# Side chains at the interface of a minibinder and a bacterial hydrolase

The target, a putative bacterial metal-dependent hydrolase: MASVLVTDPRRPIGPLELPDPIRASDVARWIDEIEELPSNLRLLASQLEDDQLDVRYREGGWTVRQIVHHMADSHLNAFIRVKWALTEENPVIKDYDDRMWAELPDSTGACIGLSLDMLDTLHARWIELLVALTPTDLASPFQHPESGPTRIDATIGLYAWHGRHHLAQISALAHRQGWMAGAS

The starting binder, 90 residues long: SRWRDLSPEDEALLDMFIAKQDAGEPITEEELAALKAFKDEAEAEGEVPDMSDDDFYEWLMLFVRLRRRRRWRLMASSGGFFARFRRRFR

The two are predicted to dock like this:
């Protein structure tokens, strides 16, 4: 069966799988991944030409440009949600329509350097917050209007995976297209 | 919160704990008592839920290392900036 060996381009690293229970070692590893993401994305993006940024990662999917801007939008929302969970009692956070945001002019057309710079500074502040959280803070709940109850520790895991997920979508496209110099 | 605003004495306690873990050295009864007092204060402030001493020490070790590595990275970055600034604007 040829499909057994084909990775789904929408989920190149598979679905999110969180451990149960979440351990301190899981959270520490996820914080490291979140801290490293902006430099990893910048390195990958530096290997692409400007016109390659406007190629869709799959048929019907986002362009590389839209993915980069989405990561900034998504992680900004995540940072805000963590702050609400720390400062309010089990709040219902506001979701956003990522597909509609990705079609706005700043997502379809803006220089990716804007979002790369945004991620650098956002993640720097985010890490300052995350490394200061106590075990009580990590267990703090909030309500996502679509997916229901969750906790800050699970959210950290989600966004560590989210960064890897989108980085892999871009990397897999670049590989399929033969854009990566020296790639083996 | 004591975790968010560590005193110099707390920093020294945590540095000692990390150093002994890295060296494979046992902590003394006095050192363990200091760590338990640190946990007791965190519990009193609501920073620690119902969790075992072992789980608390695991969290503590991991997060102290994360904070120390973060500070190191920020200091290394700042040093490079000042060096370049002085050469450029003599």
């Amino acid at each position: 069966m040829a499909s057994v060996l084909v990775t789904d381009p929408r989920r190149p690293i598979g679905p999110l799988e969180l451990p149960d229970p979440i351990r301190a070692s899981d959270v520490a590893r996820w914080i490291d991944e979140i801290e490293e993401l902006p430099s990893n994305l910048r390195l990958l993006a530096s290997q692409l030409e400007d016109d390659q940024l406007d190629v869709r990662y799959r048929e019907g999917g986002w362009t590389v440009r839209q993915i980069v801007h989405h990561m900034a939008d998504s992680h900004l929302n995540a940072f805000i949600r963590v702050k609400w969970a720390l400062t309010e009692e089990n709040p219902v956070i506001k979701d956003y329509d990522d597909r509609m945001w990705a079609e706005l002019p700043d997502s379809t057309g803006a220089c990716i350097g804007l979002s790369l710079d945004m991620l650098d500074t956002l993640h720097a502040r985010w890490i300052e917050l995350l490394v200061a959280l106590t075990p009580t803070d990590l267990a703090s709940p909030f309500q996502h209007p679509e997916s229901g109850p969750t906790r800050i520790d699970a959210t950290i895991g989600l966004y560590a995976w989210h960064g890897r997920h989108h980085l892999a979508q871009i990397s897999a496209l670049a590989h399929r297209q033969g854009w990566m110099a020296g790639a083996s | 919160s004591r975790w968010r605003d560590l005193s110099p004495e707390d920093e020294a306690l945590l540095d000692m704990f990390i150093a002994k873990q890295d060296a494979g050295e046992p902590i003394t009864e006095e050192e363990l008592a200091a760590l338990k007092a640190f946990k007791d204060e965190a519990e009193a402030e609501g920073e620690v839920p119902d969790m075992s001493d072992d789980d608390f020490y695991e969290w503590l070790m991991l997060f102290v290392r994360l904070r120390r590595r973060r500070r190191w990275r920020l200091m290394a970055s700042s040093g490079g900036f000042f060096a370049r600034f002085r050469r450029r604007f003599r």

At the outset, binder helix 3 lies across a hydrophobic patch around target I31 and V131, bordered by acidic D32, E35 and E128. A binder loop follows the target's T134–T136 stretch.

All structures and outcomes here come from models, and none has been checked by experiment. Each variant is compared with the reference, the best design so far. Residues belong to the binder unless marked as the target's.

## G46→L and R67→L

What happens with leucines at 46 and 67? The pair is predicted to be very harmful, leaving no reliable pose. In the reference, G46 hydrogen-bonds through its backbone to target T136, and R67 rests against target V131. The loop may need glycine's flexibility, but either substitution could be responsible.

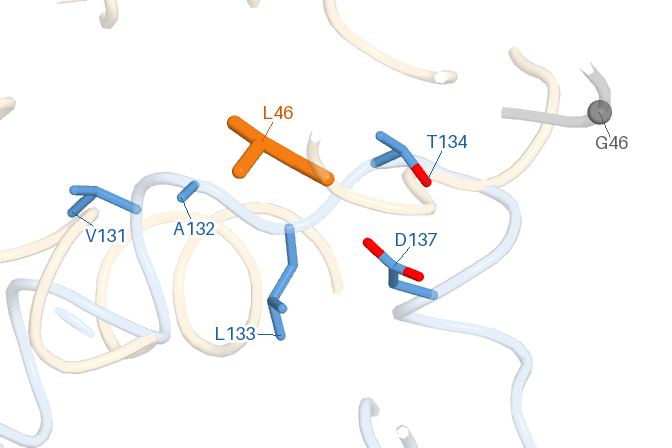
G46→L near target T134 and D137, overlaid on the earlier pose, with the old side chain gray, the new orange and target residues blue. In every panel, a dashed line is a polar contact in that particular model; the text goes by what most predictions agree on, which may be fewer bonds.

## D55→S and R73→Y

How does the binder fare without these charges? The change is predicted to be harmless, though no improvement, so the reference stays. D55 only grazes target R23, while R73 forms a salt bridge with target E35. Neither replacement holds a contact, suggesting that this bridge is dispensable here.

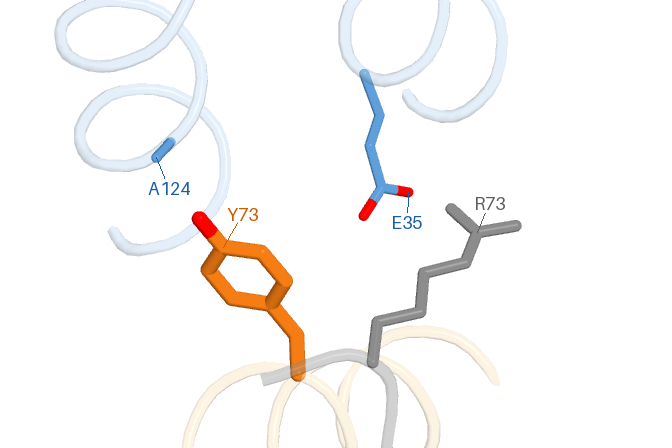
R73→Y beside target E35 and A124.

## E47→P and L74→Q

What about a loop proline and a helix glutamine? The prediction is severely harmful, with no dependable pose. E47 makes backbone hydrogen bonds to target T134 and T136, whereas L74 merely brushes target E128. Proline lacks an amide hydrogen and restricts the backbone, which could disrupt that pairing.

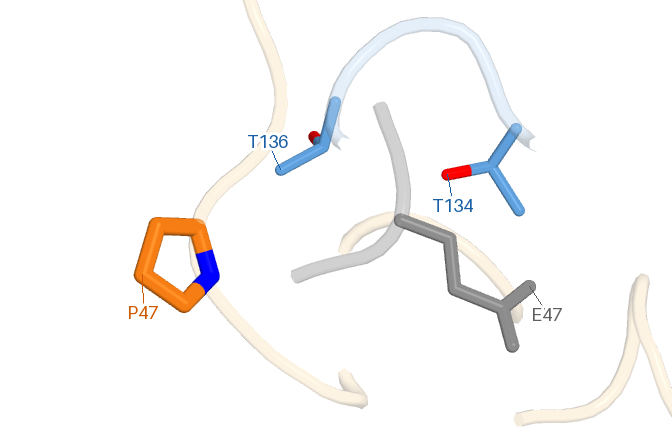
E47→P near target T134 and T136, overlaid on the earlier pose.

## E47→G and E58→K

How do glycine at 47 and lysine at 58 compare? They too are predicted to be very harmful, and the placement is uncertain. Glycine removes the side chain lying against target T134 and may loosen the loop. E58 scarcely reaches target S25, but its charge reversal could also matter.

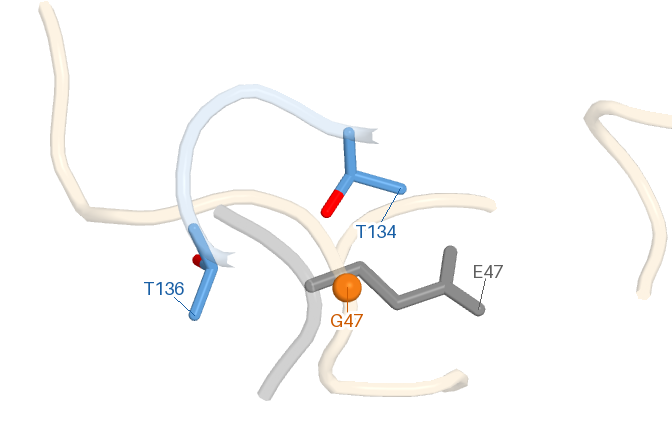
E47→G with target T134 and T136.

## E11→Q and F81→M

What follows from glutamine in helix 1 and methionine in helix 4? This variant is predicted to be helpful and becomes the reference. Neither position touches the target steadily, before or after, so contacts do not explain the gain.

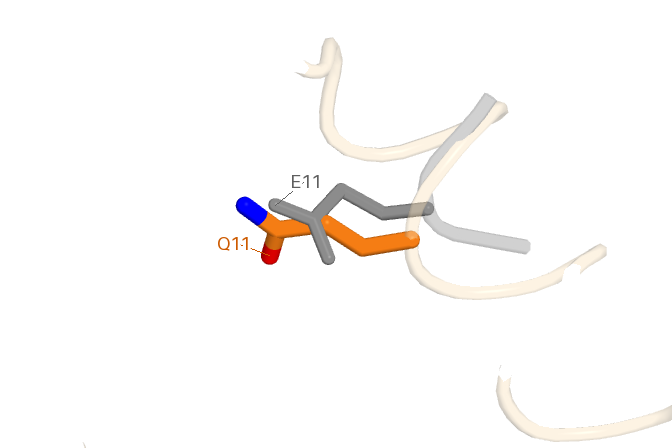
E11→Q, with no target residue near enough to draw.

## W59→V and F63→W

Suppose one aromatic shrinks while another grows? The result is predicted to be highly harmful, without a trustworthy pose. In the reference, W59 covers target T134 and P135, and F63 meets target I31 and V131. Valine may leave a gap, or the new tryptophan may crowd the patch.

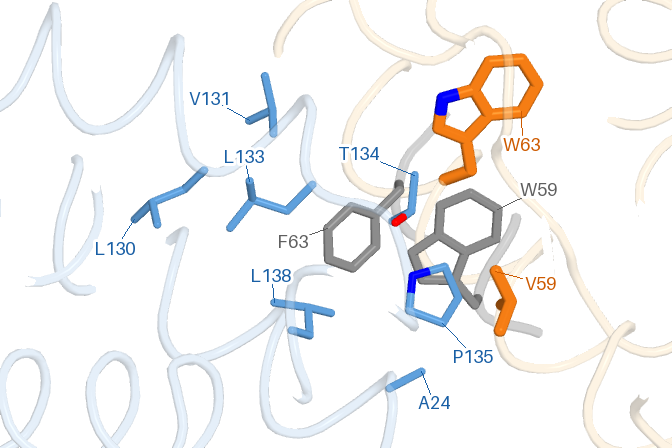
W59→V and F63→W near target V131, P135 and L138.

## W59→F and L62→A

And if 59 and 62 both shrink? The pair is predicted to be helpful and is carried forward. F59 keeps tryptophan's contacts and adds target A24 and L138. A62 retains target A24, giving up leucine's contacts with target S25 and A28, while F56 gains target P135. Smaller side chains may let the helix seat better.

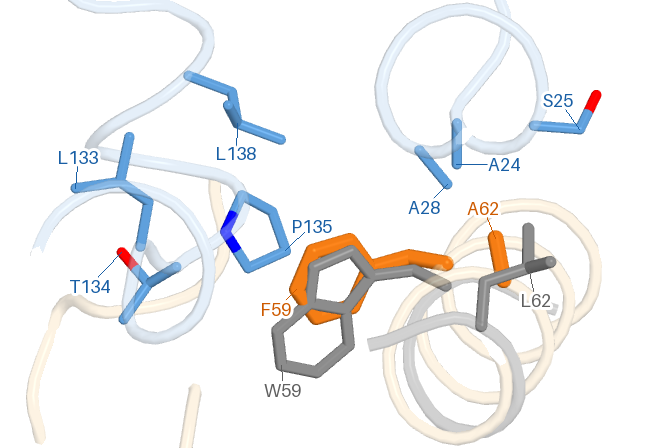
W59→F and L62→A among target A24, A28, P135 and L138.

## V48→Q and R69→L

What if the loop gains a polar group and the helix loses a charge? A strongly harmful effect is predicted, and no convincing pose emerges. V48 normally bonds through its backbone to target T136, and R69 pairs with target D32. Leucine cannot form that salt bridge, a plausible cost.

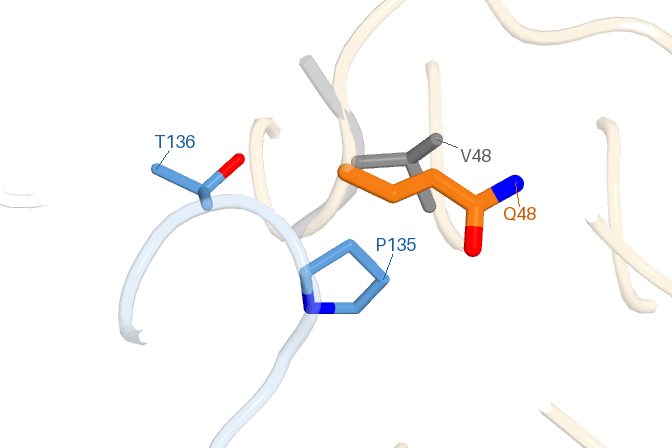
V48→Q beside target P135 and T136.

## L66→M and R69→D

What do methionine at 66 and aspartate at 69 do? Together they are predicted to be very harmful. M66 preserves leucine's contacts with target A28, I31 and V131. D69, however, loses the bridge to target D32, and R73 loses one to target E36. An acid facing this acidic edge is the likelier culprit.

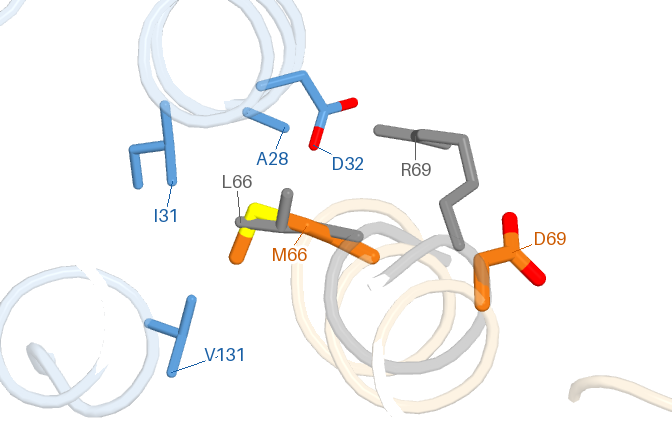
L66→M and R69→D facing target A28, I31, D32 and V131.

## P49→E and D55→E

How are glutamates received at these positions? They are predicted to be markedly harmful. P49 nestles against target P135 and T136, but E49 only skims the latter. E55 drops the salt bridge that D55 makes with target R23 in this reference. Losing proline's rigidity and nonpolar surface may contribute.

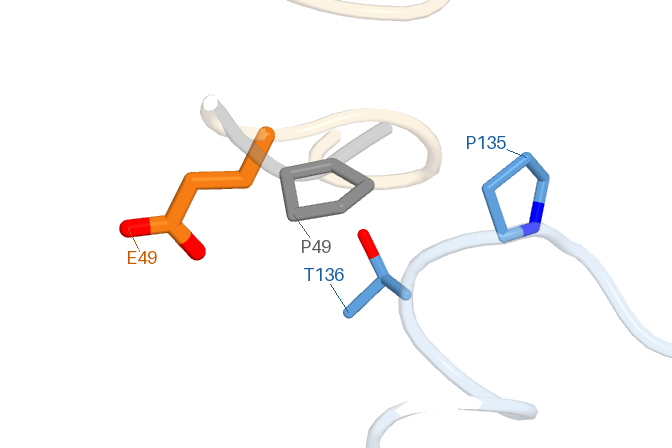
P49→E next to target P135 and T136.

## V48→A and R69→W

What about alanine at 48 with tryptophan at 69? This combination is predicted to be harmful. A48 keeps the backbone bond to target T136, while W69 replaces the salt bridge to target D32 with a hydrogen bond. Every replacement of R69 accompanies a setback, suggesting that its charge matters, though none is isolated.

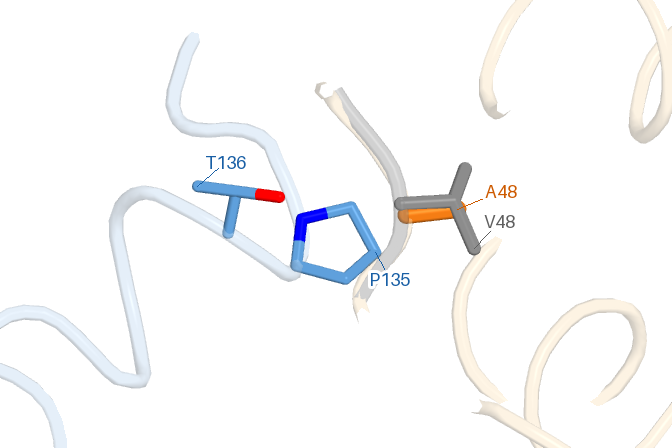
V48→A alongside target P135 and T136.

## F82→Y and F85→L

What comes of changing these helix 4 phenylalanines? The variant is predicted to be helpful and takes over as the reference. Neither original ring has a steady target contact. Y82 now touches target A124 and hydrogen-bonds to target E35, presumably through its hydroxyl, while R70 loses its bridge to that glutamate. L85 settles on target D120 and T121, and M81 reaches target P38. Helix 4 appears to extend the interface.

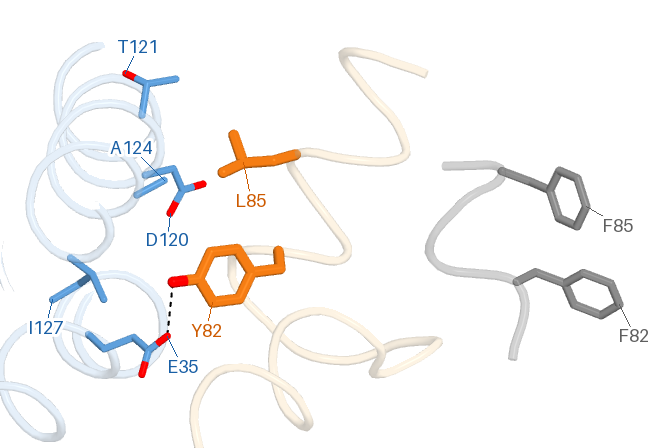
F82→Y and F85→L near target E35, D120, T121 and A124, with the old binder overlaid on the new pose.

## L66→V and L85→N

How do valine and asparagine serve in place of these leucines? The prediction is very harmful, and the pose is unresolved. Shorter, β-branched valine may fit poorly against target A28, I31 and V131. Polar asparagine may not reproduce leucine's packing on target D120 and T121.

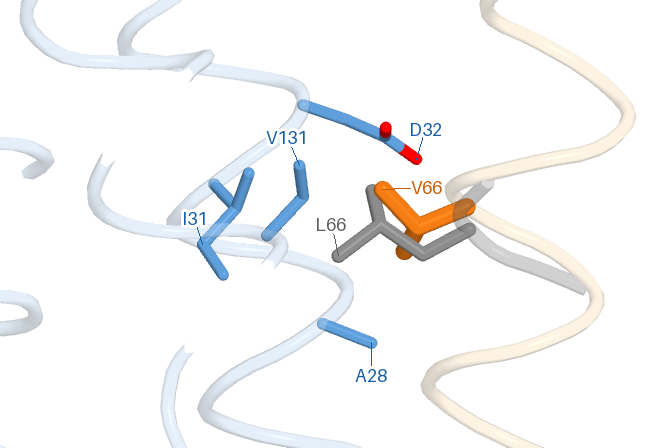
L66→V opposite target A28, I31 and V131.

## M51→L and L85→G

What happens with leucine at 51 and glycine at 85? A large harmful effect is predicted. L51 still touches target P135, as methionine does, but G85 loses the hold on target D120 and T121. Glycine also tends to destabilize helices, making it the stronger suspect.

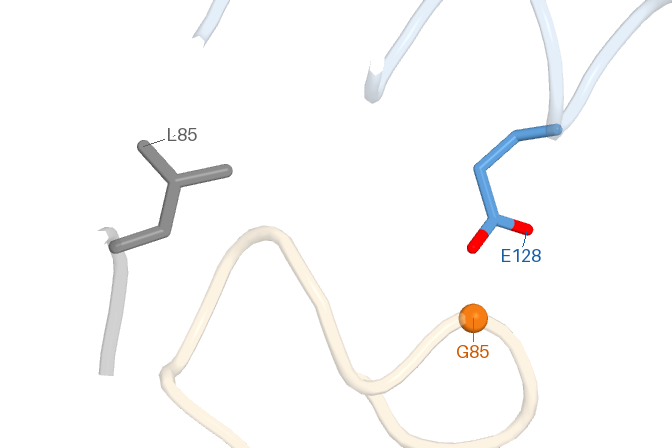
L85→G with target E128, the old binder overlaid on the new pose.

## R70→Y and R84→Y

How do tyrosines perform in place of these arginines? They are predicted to be harmful. Y70 stays against target I127 and V131 and hydrogen-bonds to target D32, but forfeits the bridge to target E128. Y84 loses arginine's hydrogen bond to target S39 and bridge to target D120. Those charge pairs seem to outweigh any relief from removing a positive charge near target R42.

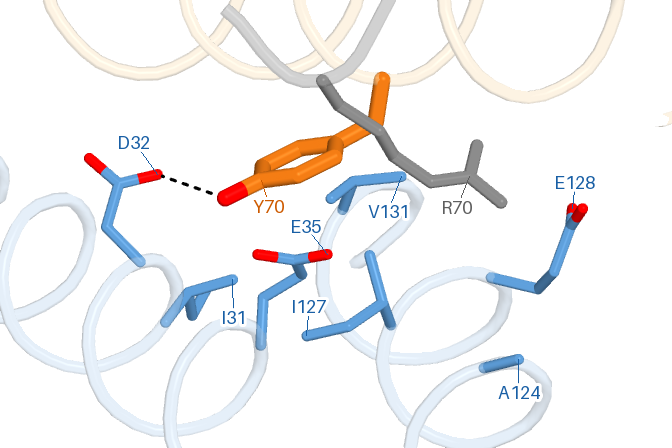
R70→Y among target D32, E35, I127, E128 and V131.

## E47→Q and A62→L

What if glutamine enters the loop and leucine returns to 62? The pair is predicted to be very harmful. Q47 preserves the bonds to target T134 and T136, and L62 regains target S25 and A28. Yet F56 leaves target P135, and R67 loses its hydrogen bond to target V131. Leucine may wedge the helix out of position, although the lost charge at 47 could also contribute.

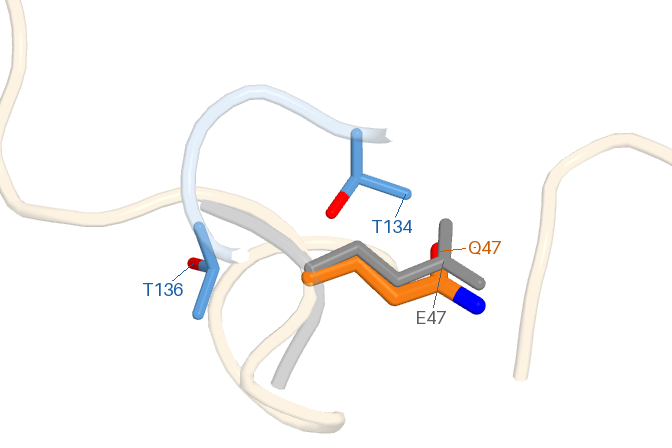
E47→Q against target T134 and T136.

## What the target wants from a binder

The best design carries E11→Q, F81→M, W59→F, L62→A, F82→Y and F85→L. It is predicted to be far better than the start, with a confidently modelled interface.

Its sequence: SRWRDLSPEDQALLDMFIAKQDAGEPITEEELAALKAFKDEAEAEGEVPDMSDDDFYEFLMAFVRLRRRRRWRLMASSGGMYARLRRRFR

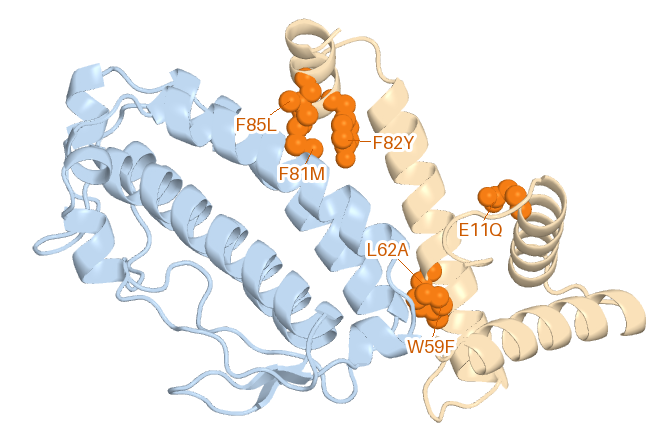
The final complex, with the target pale blue, the binder pale orange and side chains that differ from the start as orange spheres.

Because substitutions come in pairs, individual preferences remain inferences. The predictions favor an intact loop from G46 to P49, with backbone bonds to target T134 and T136 and proline against target P135. On helix 3, they favor closely fitted nonpolar side chains: phenylalanines at 59 and 63, a small alanine at 62 and leucine at 66.

Around that patch, they favor R69, R70 and R84 opposite target D32, E128 and D120. Helix 4 does best with M81, Y82 and L85 covering the surface around target P38, T121 and A124. The predictions argue against remodelling the loop, adding bulk at 62 or 63, removing the positive charge at 69, or placing glycine or asparagine at 85.